# Side-chain swaps in a nanobody against a DUF6054 family protein

A helical glutamate, ringed by binder side chains in the starting model, marks the site considered here. The target is a DUF6054 family protein from Paeniclostridium sordellii, and the binder is a nanobody. Every structure and binding outcome below comes from computation, with nothing measured.

Target sequence: MVKKEFQLSLSPLEIQEIIEKNIQEELIFSDNYDLENEKYILIRVYNKYYMRTRNDVGLVIVCENTTGKNLIKITVTGSGDGLFSADLGAGENFIKKVQGIISDYII

Starting binder: DVQLVESGGGVVQPGGSLRLSCVASGYDFSDLIMGWYRQAPGKEREKVAHILVSGNTYYADSAKGRFTISRDESKNTVYLQMNSLRPEDTAAYYCRALDVVTVALYWGQGTLVTVSS

The predicted pose of the binder on its target:
Amino acid sequence: MVKKEFQLSLSPLEIQEIIEKNIQEELIFSDNYDLENEKYILIRVYNKYYMRTRNDVGLVIVCENTTGKNLIKITVTGSGDGLFSADLGAGENFIKKVQGIISDYII
Amino acid sequence: DVQLVESGGGVVQPGGSLRLSCVASGYDFSDLIMGWYRQAPGKEREKVAHILVSGNTYYADSAKGRFTISRDESKNTVYLQMNSLRPEDTAAYYCRALDVVTVALYWGQGTLVTVSS
């Protein structure tokens, strides 16, 4: 499991529309929690199938501002036993893709 | 290049109304998240409202119930209808565009709003 967290200068709602336009992977789960006082928790789970290794890798993106800071949390889920270490490399590439999309707004 | 031109600022008495306009020219308006920000003298710039590509709107607490953001795709224009204006609404108001495809951010030059008796 690989995890990255960034603080952003954009709100969760703005980041979500950017991600929606720039991520082609299959969205398999989405949920929005609209809280009081312009607080949000947005959850998206994407799946990527890797033909070379013949397995699925999950990407979990959580965008939230409940602390007053805009945060994005990116987690790659896949084989945790090390049998598929190439899958972790593919997951790190997926994280780098998302990070590259939002890089101008990381603070 | 997206270019943003604000208009509609001016001097108004407390309780009055103004409608700000921002015309976006250049690329595809339908890919722009449009927003209004303001900066009072000696203060940091703050978000007032934004309208997403989806059309969903957000308002800062200070604007809720008094201000309305809207967009007109046929005119490439975003509006801010400001009602029940108060002296604390006095600021330079800036249009901002966020292009969700190119991930680029643009600012207008600002329009001054003064609320005073």
């Amino acid at each position: 499991m690989v995890k990255k967290e960034f603080q952003l200068s954009l709100s969760p709602l703005e980041i979500q529309e950017i991600i929606e336009k720039n991520i082609q992977e299959e969205l398999i789960f989405s949920d929005n929690y609209d809280l009081e006082n312009e607080k949000y928790i947005l959850i998206r789970v994407y799946n990527k199938y890797y033909m070379r290794t013949r397995n699925d890798v999950g990407l979990v993106i959580v965008c939230e501002n409940t602390t007053g800071k805009n945060l994005i949390k990116i987690t790659v889920t896949g084989s945790g036993d090390g049998l598929f270490s190439a899958d972790l490399g593919a997951g790190e590439n997926f994280i780098k893709k998302v990070q590259g999309i939002i890089s101008d707004y990381i603070i | 290049d997206v270019q943003l031109v604000e208009s509609g600022g001016g001097v108004v008495q407390p309780g009055g109304s103004l409608r700000l306009s921002c015309v976006a020219s250049g690329y595809d308006f339908s890919d722009l998240i449009m927003g209004w920000y303001r900066q009072a003298p000696g203060k940091e710039r703050e978000k007032v409202a934004h309208i997403l590509v989806s059309g969903n709107t957000y308002y800062a607490d200070s604007a809720k119930g008094r201000f309305t953001i809207s967009r007109d795709e046929s005119k490439n224009t975003v509006y801010l209808q400001m009602n029940s204006l108060r002296p604390e609404d006095t600021a330079a108001y800036y249009c901002r565009a966020l292009d969700v495809v190119t991930v680029a951010l643009y600012w207008g030059q600002g329009t001054l709003v003064t609320v005073s008796s």

Numbering runs sequentially along each chain, without an antibody scheme. The glutamate is the target's Glu14, which shares a helix with Glu17 and Ile18. Swapped residues always belong to the binder, and each variant is built on the running best, initially the starting design.

## CDR2 and the end of CDR3

The first variant puts tyrosine in place of Leu52, glycine in place of Val53 and asparagine in place of Ser54. All three original residues touch the target's Glu17, the latter two through hydrogen bonds, and Leu52 also meets its Leu13. With these swaps, predicted binding drops sharply. No reliable pose emerges, and the cause cannot be assigned to one swap.

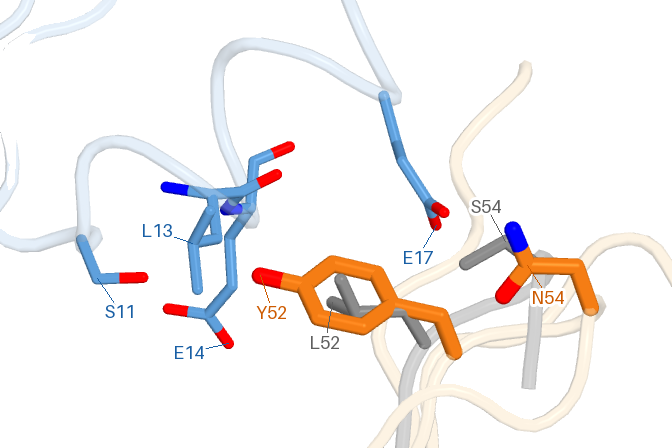
Tyr52 and Asn54 are overlaid on the earlier pose near target Leu13 and Glu17, with old side chains gray, new ones orange and target residues blue. These views use one predicted model apiece and draw its polar contacts as dashes; the discussion ignores those that don't recur across predictions.

Tryptophan goes in place of Leu105, which rests against the target's Tyr105. With this swap applied, predicted binding is greatly reduced. The model finds no convincing placement, perhaps because an indole fits poorly where leucine sits.

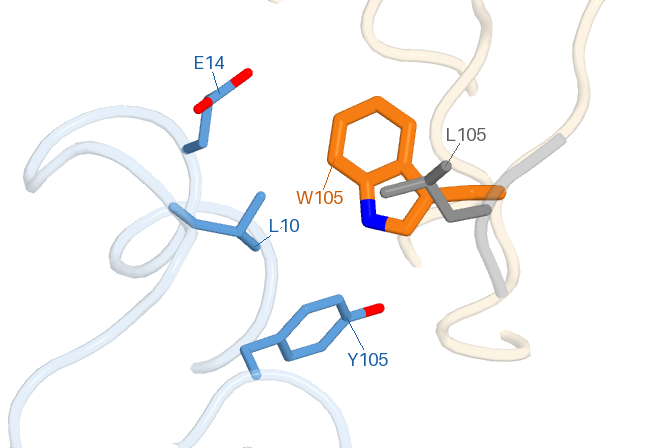
Tryptophan in place of Leu105 appears with target Leu10, Glu14 and Tyr105.

Isoleucine goes in place of Thr57, which has no stable contact with the target. Next to the running best, this variant is predicted to bind better, and it is carried forward. Ile57 makes no stable contact either, while the binder's Val53 stops packing against target Glu17. The contacts do not explain the gain.

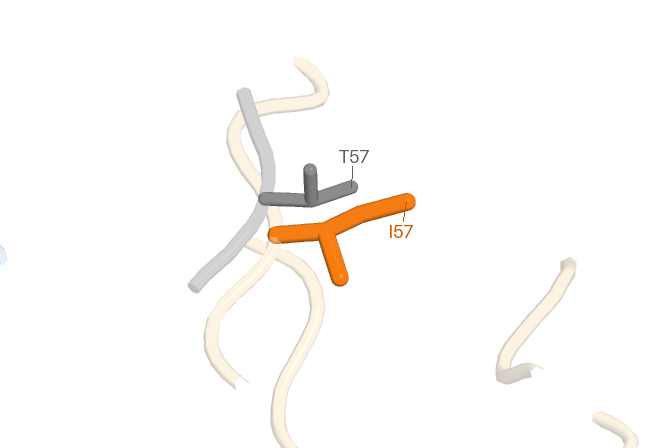
Isoleucine in place of Thr57 has no target residue close enough to be drawn.

Phenylalanine goes in place of Leu52, which lies against the target's Leu13 and Glu17. The resulting binder is expected to rank far below the running best. Its pose is uncertain, suggesting that this spot needs leucine's shape as well as its hydrophobicity.

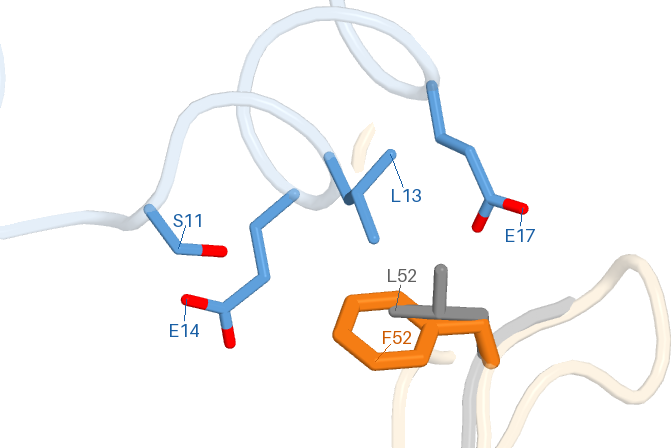
Phenylalanine in place of Leu52 is overlaid on the earlier pose near target Leu13 and Glu17.

## The hydrophobic patch and the helix face

Valine goes in place of Leu98, which nestles among the target's Leu10, Ile18 and Tyr105. The computed binding outlook is strongly negative. No dependable complex forms in the model, possibly because valine cannot reproduce leucine's reach and fit in this patch.

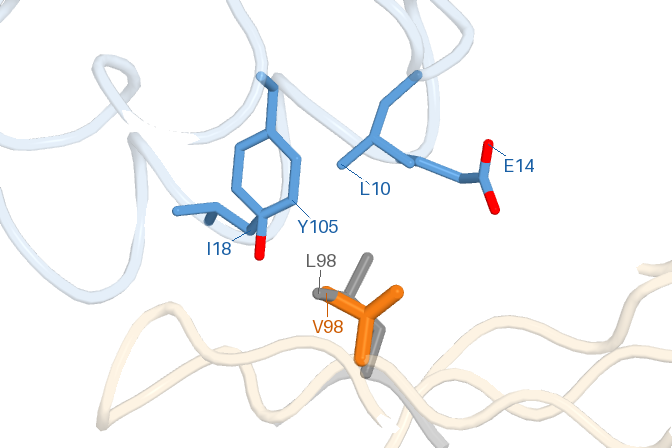
Valine in place of Leu98 appears with target Leu10, Ile18 and Tyr105.

Next come isoleucine in place of Val100, serine in place of Val103 and aspartate in place of Leu105. Val100 touches the target's Glu17, Ile18, Lys21 and Asn22, Val103 its Ile18, Ile101 and Tyr105, and Leu105 the same tyrosine. This variant falls far short of the running best in predicted binding. The pose is unresolved. Polar groups facing a nonpolar surface are a plausible cause, though no swap is isolated.

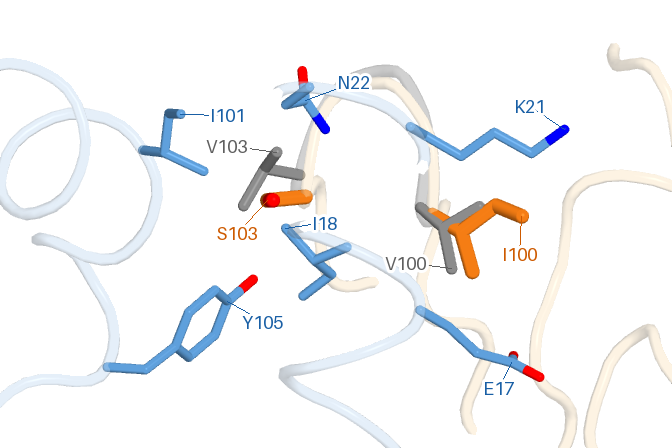
Ser103 and Ile100 are overlaid on the earlier pose near target Ile18, Lys21, Ile101 and Tyr105.

Lysine goes in place of Ile33, a CDR1 residue lying against the target's Glu14 and Glu17. With this swap, modelled binding falls steeply. No credible pose remains, so close packing may matter more here than a charge complementary to the glutamates.

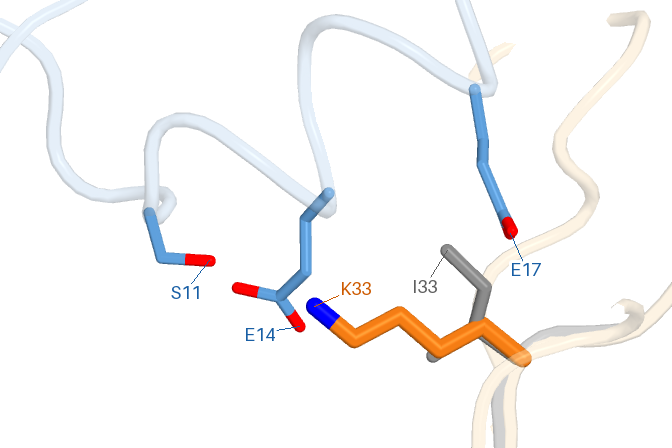
Lysine in place of Ile33 is overlaid on the earlier pose near target Glu14 and Glu17.

Another variant has phenylalanine in place of Val101, isoleucine in place of Val103 and tyrosine in place of Leu105. Val101 grazes the target's Lys21 and Asn22, while Val103 and Leu105 lean on its Tyr105. With these applied, binding is expected to be much reduced. The binder cannot be placed with confidence. All three side chains grow, so together they may crowd the interface.

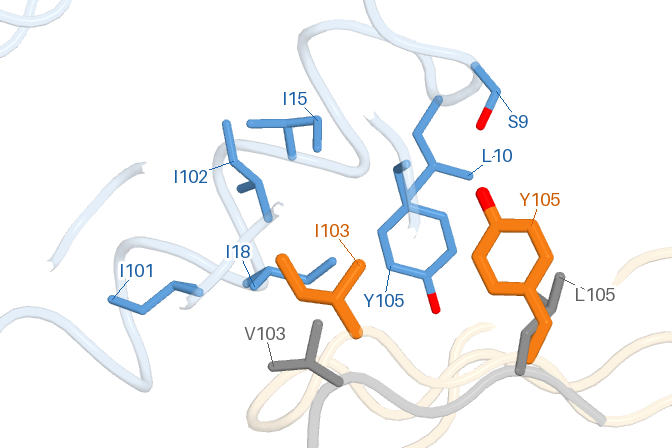
Ile103 and Tyr105 of the binder are overlaid on the earlier pose near target Leu10, Ile18, Ile101 and Tyr105.

Glutamate goes in place of Ile33, beside the target's Glu14 and Glu17. Next to the running best, this variant is predicted to bind far worse. It has no trustworthy pose. Charge repulsion could contribute, but the lysine result points to lost packing as a shared cause.

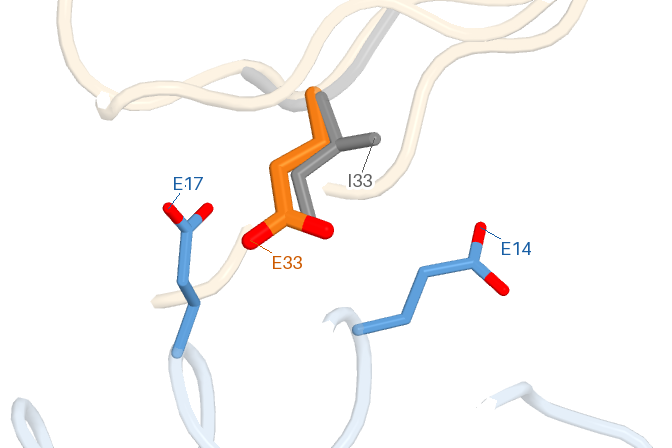
Glutamate in place of Ile33 is overlaid on the earlier pose near target Glu14 and Glu17.

Valine in place of Ile33 shortens the side chain that meets those same target glutamates. The binder's predicted rank is far below that of the running best. Val33 only brushes Glu17, and the interface shifts. The binder loses the salt bridge from Lys47 to Glu14, the packing of Leu52 on Leu13 and the backbone hydrogen bond from Ser54 to Glu17. Its Tyr58 gains contact with target Leu13 and Tyr40, and its Asp61 gains a backbone hydrogen bond to Glu38. Isoleucine's extra carbon apparently helps seat the binder on the helix.

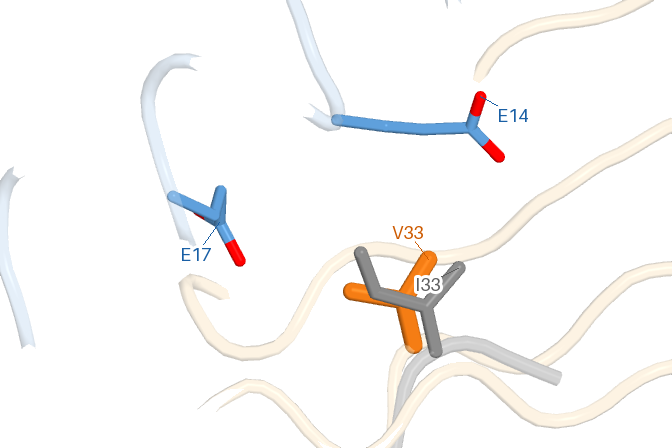
Valine in place of Ile33 appears with target Glu14 and Glu17.

## Around the target's Glu14 and Glu38

This variant has glutamate in place of Leu52, aspartate in place of Tyr58 and phenylalanine in place of Val101. The originals touch, respectively, the target's Leu13 and Glu17, its Glu38, and, lightly, its Lys21 and Asn22. The predicted binding outlook is very unfavorable. No firm pose results. New carboxylates near an acidic surface may be responsible, although the swaps cannot be separated.

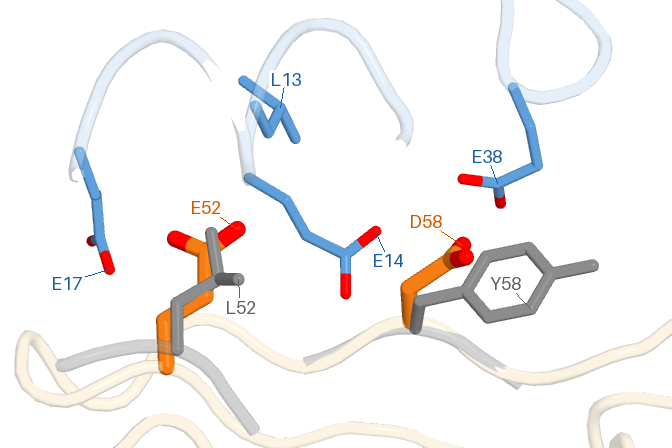
Glu52 and Asp58 are overlaid on the earlier pose near target Leu13, Glu17 and Glu38.

Lysine goes in place of Arg96, which forms a salt bridge with the target's Glu14. This variant underperforms the running best in predicted binding. Lys96 keeps the bridge, and the binder's Val53 packs against Glu17 again. The contacts leave the loss unexplained, though arginine's broad guanidinium may hold the carboxylate better.

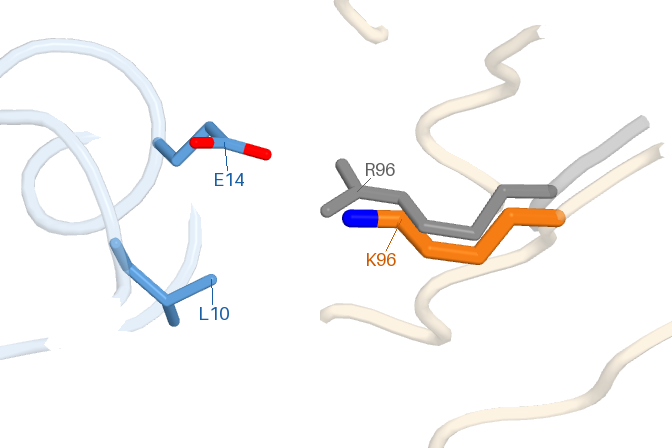
Lysine in place of Arg96 appears with target Leu10 and Glu14.

Methionine goes in place of Arg96, tyrosine in place of Leu98 and histidine in place of Leu105. The arginine pairs with target Glu14, and the leucines cover the patch around target Tyr105. With these swaps, computed binding goes down markedly. The pose is indeterminate, and either the missing charge or the ill-fitting rings could be the reason.

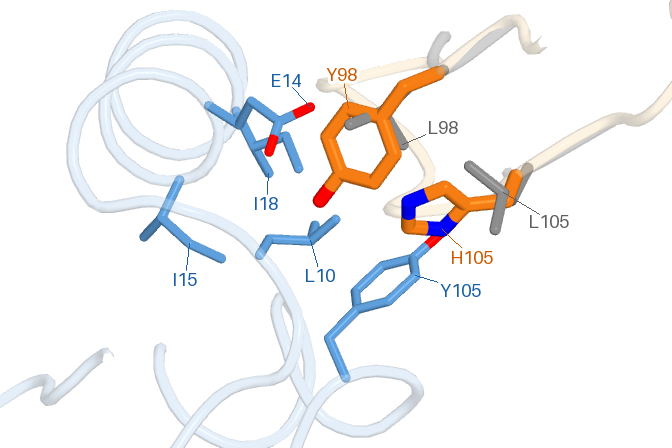
Tyr98 and His105 are overlaid on the earlier pose near target Leu10, Ile18 and Tyr105.

Threonine goes in place of Ser54, aspartate in place of Leu98 and phenylalanine in place of Ala104. Ser54 hydrogen-bonds to the target's Glu17, Leu98 sits in its hydrophobic patch, and Ala104 skims its Tyr105. With these applied, predicted binding is severely reduced. No convincing complex emerges. Losing Leu98 may suffice, given the valine result, and burying a carboxylate is generally costly.

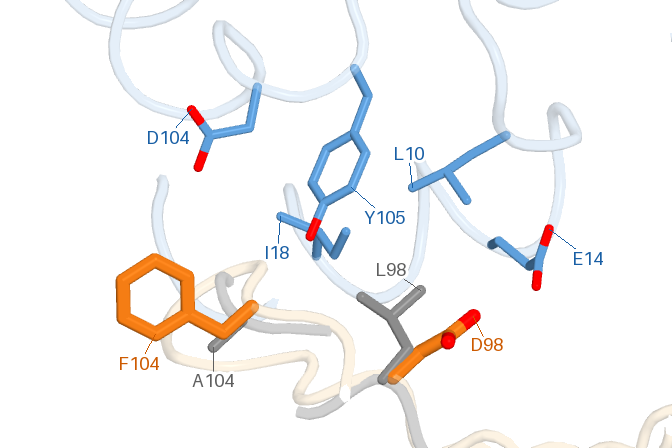
Asp98 and Phe104 are overlaid on the earlier pose near target Leu10, Ile18 and Tyr105.

## CDR2 and the target's strands

Glycine goes in place of Asn56, arginine in place of Tyr58 and asparagine in place of Asp99. Asn56 grazes the target's Leu13, Tyr58 rests on its Glu38, and Asp99 has no lasting contact. Next to the running best, this variant is predicted to bind better, and all three swaps are carried forward. Arg58 forms a salt bridge with target Asp34, hydrogen-bonds to Tyr40 and packs against Tyr40 and Leu13. Gly56 and Asn99 make no stable contact, and the binder's Lys47 loses its bridge to Glu14. Arginine's long stem and charged tip seem suited to this mixed surface, but its contribution is not isolated.

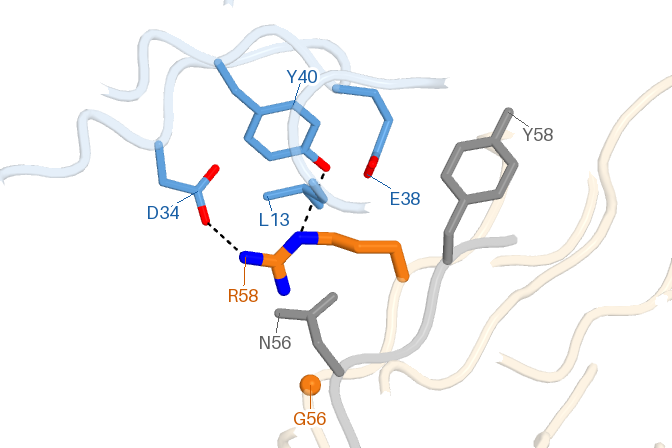
Arg58 and Gly56 appear with target Leu13, Asp34, Glu38 and Tyr40.

Histidine goes in place of Ser54, tyrosine in place of Arg58 and glutamine in place of Val103. The originals engage the target's Glu17, its Asp34 and Tyr40, and its hydrophobic patch, respectively. This binder is expected to rank far below the running best. It lacks a reliable pose, perhaps because separate parts of the interface are disturbed at once.

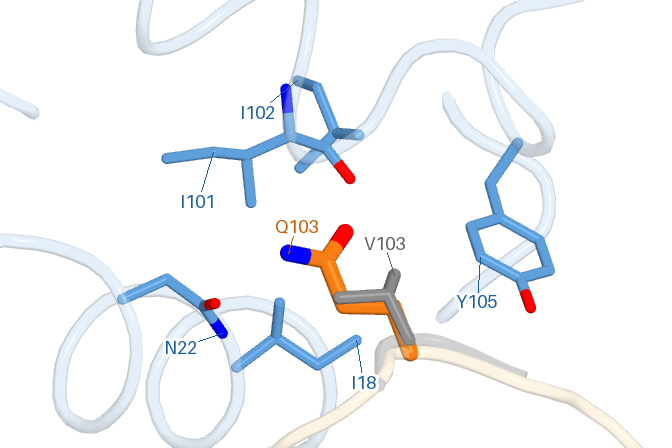
Glutamine in place of Val103 is overlaid on the earlier pose near target Ile18, Ile101 and Tyr105.

Alanine goes in place of Val53, tyrosine in place of Arg58 and aspartate in place of Asn99. Val53 bonds through its backbone to target Glu17, Arg58 reaches Leu13, Asp34 and Tyr40, and Asn99 has no stable partner. The computed binding outlook is negative. Ala53 keeps the backbone bond and Asp99 stays unengaged, while Tyr58 touches only Glu38. The binder's Lys47 regains its bridge to Glu14, and its Leu98 loses contact there. The result is consistent with a benefit from Arg58, though the other swaps may contribute.

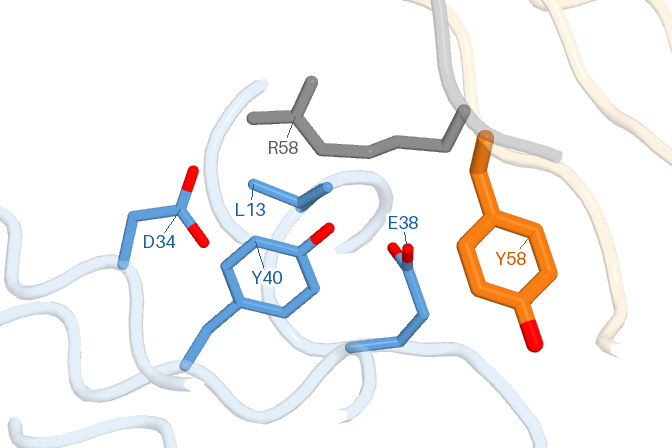
Tyrosine in place of Arg58 appears with target Leu13, Asp34, Glu38 and Tyr40.

## The whole interface

The best design overall carries glycine in place of Asn56, isoleucine in place of Thr57, arginine in place of Tyr58 and asparagine in place of Asp99. It is predicted to bind far better than the starting design, with moderate confidence in the modelled interface.

Final binder: DVQLVESGGGVVQPGGSLRLSCVASGYDFSDLIMGWYRQAPGKEREKVAHILVSGGIRYADSAKGRFTISRDESKNTVYLQMNSLRPEDTAAYYCRALNVVTVALYWGQGTLVTVSS

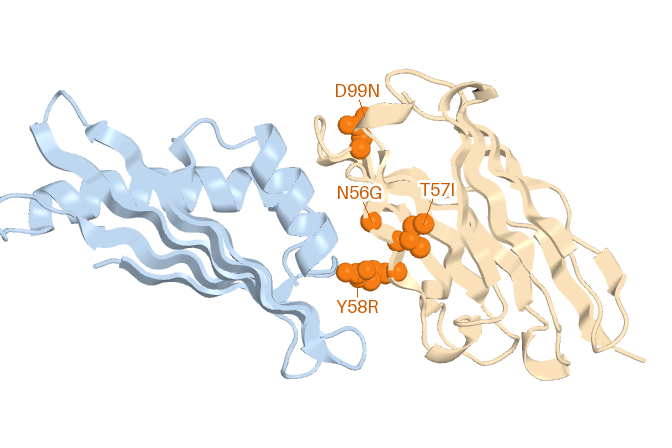
The final complex shows the target in pale blue, the binder in pale orange and the changed side chains as orange spheres.

The predictions favor closely fitted aliphatic side chains on the binder: Ile33 and Leu52 against the target's helix, and Leu98, Val100, Val103 and Leu105 across the surface around its Ile18 and Tyr105. Single swaps support this at positions 33, 52, 98 and 105, while the valines change only in combinations.

For the target's acidic residues, the predictions favor the binder's Arg96 at Glu14 and, less certainly, Arg58 at Asp34. The best model also retains hydrogen bonds from binder Val53 and Ser54 to Glu17, and a salt bridge from binder Lys64 to Glu38. Isoleucine is preferred at binder position 57, for reasons the contacts do not reveal. The changes to avoid, by these predictions, are aromatic rings at binder positions 52 and 105, either charge at 33, shortening to valine at 33 or 98, and lysine at 96.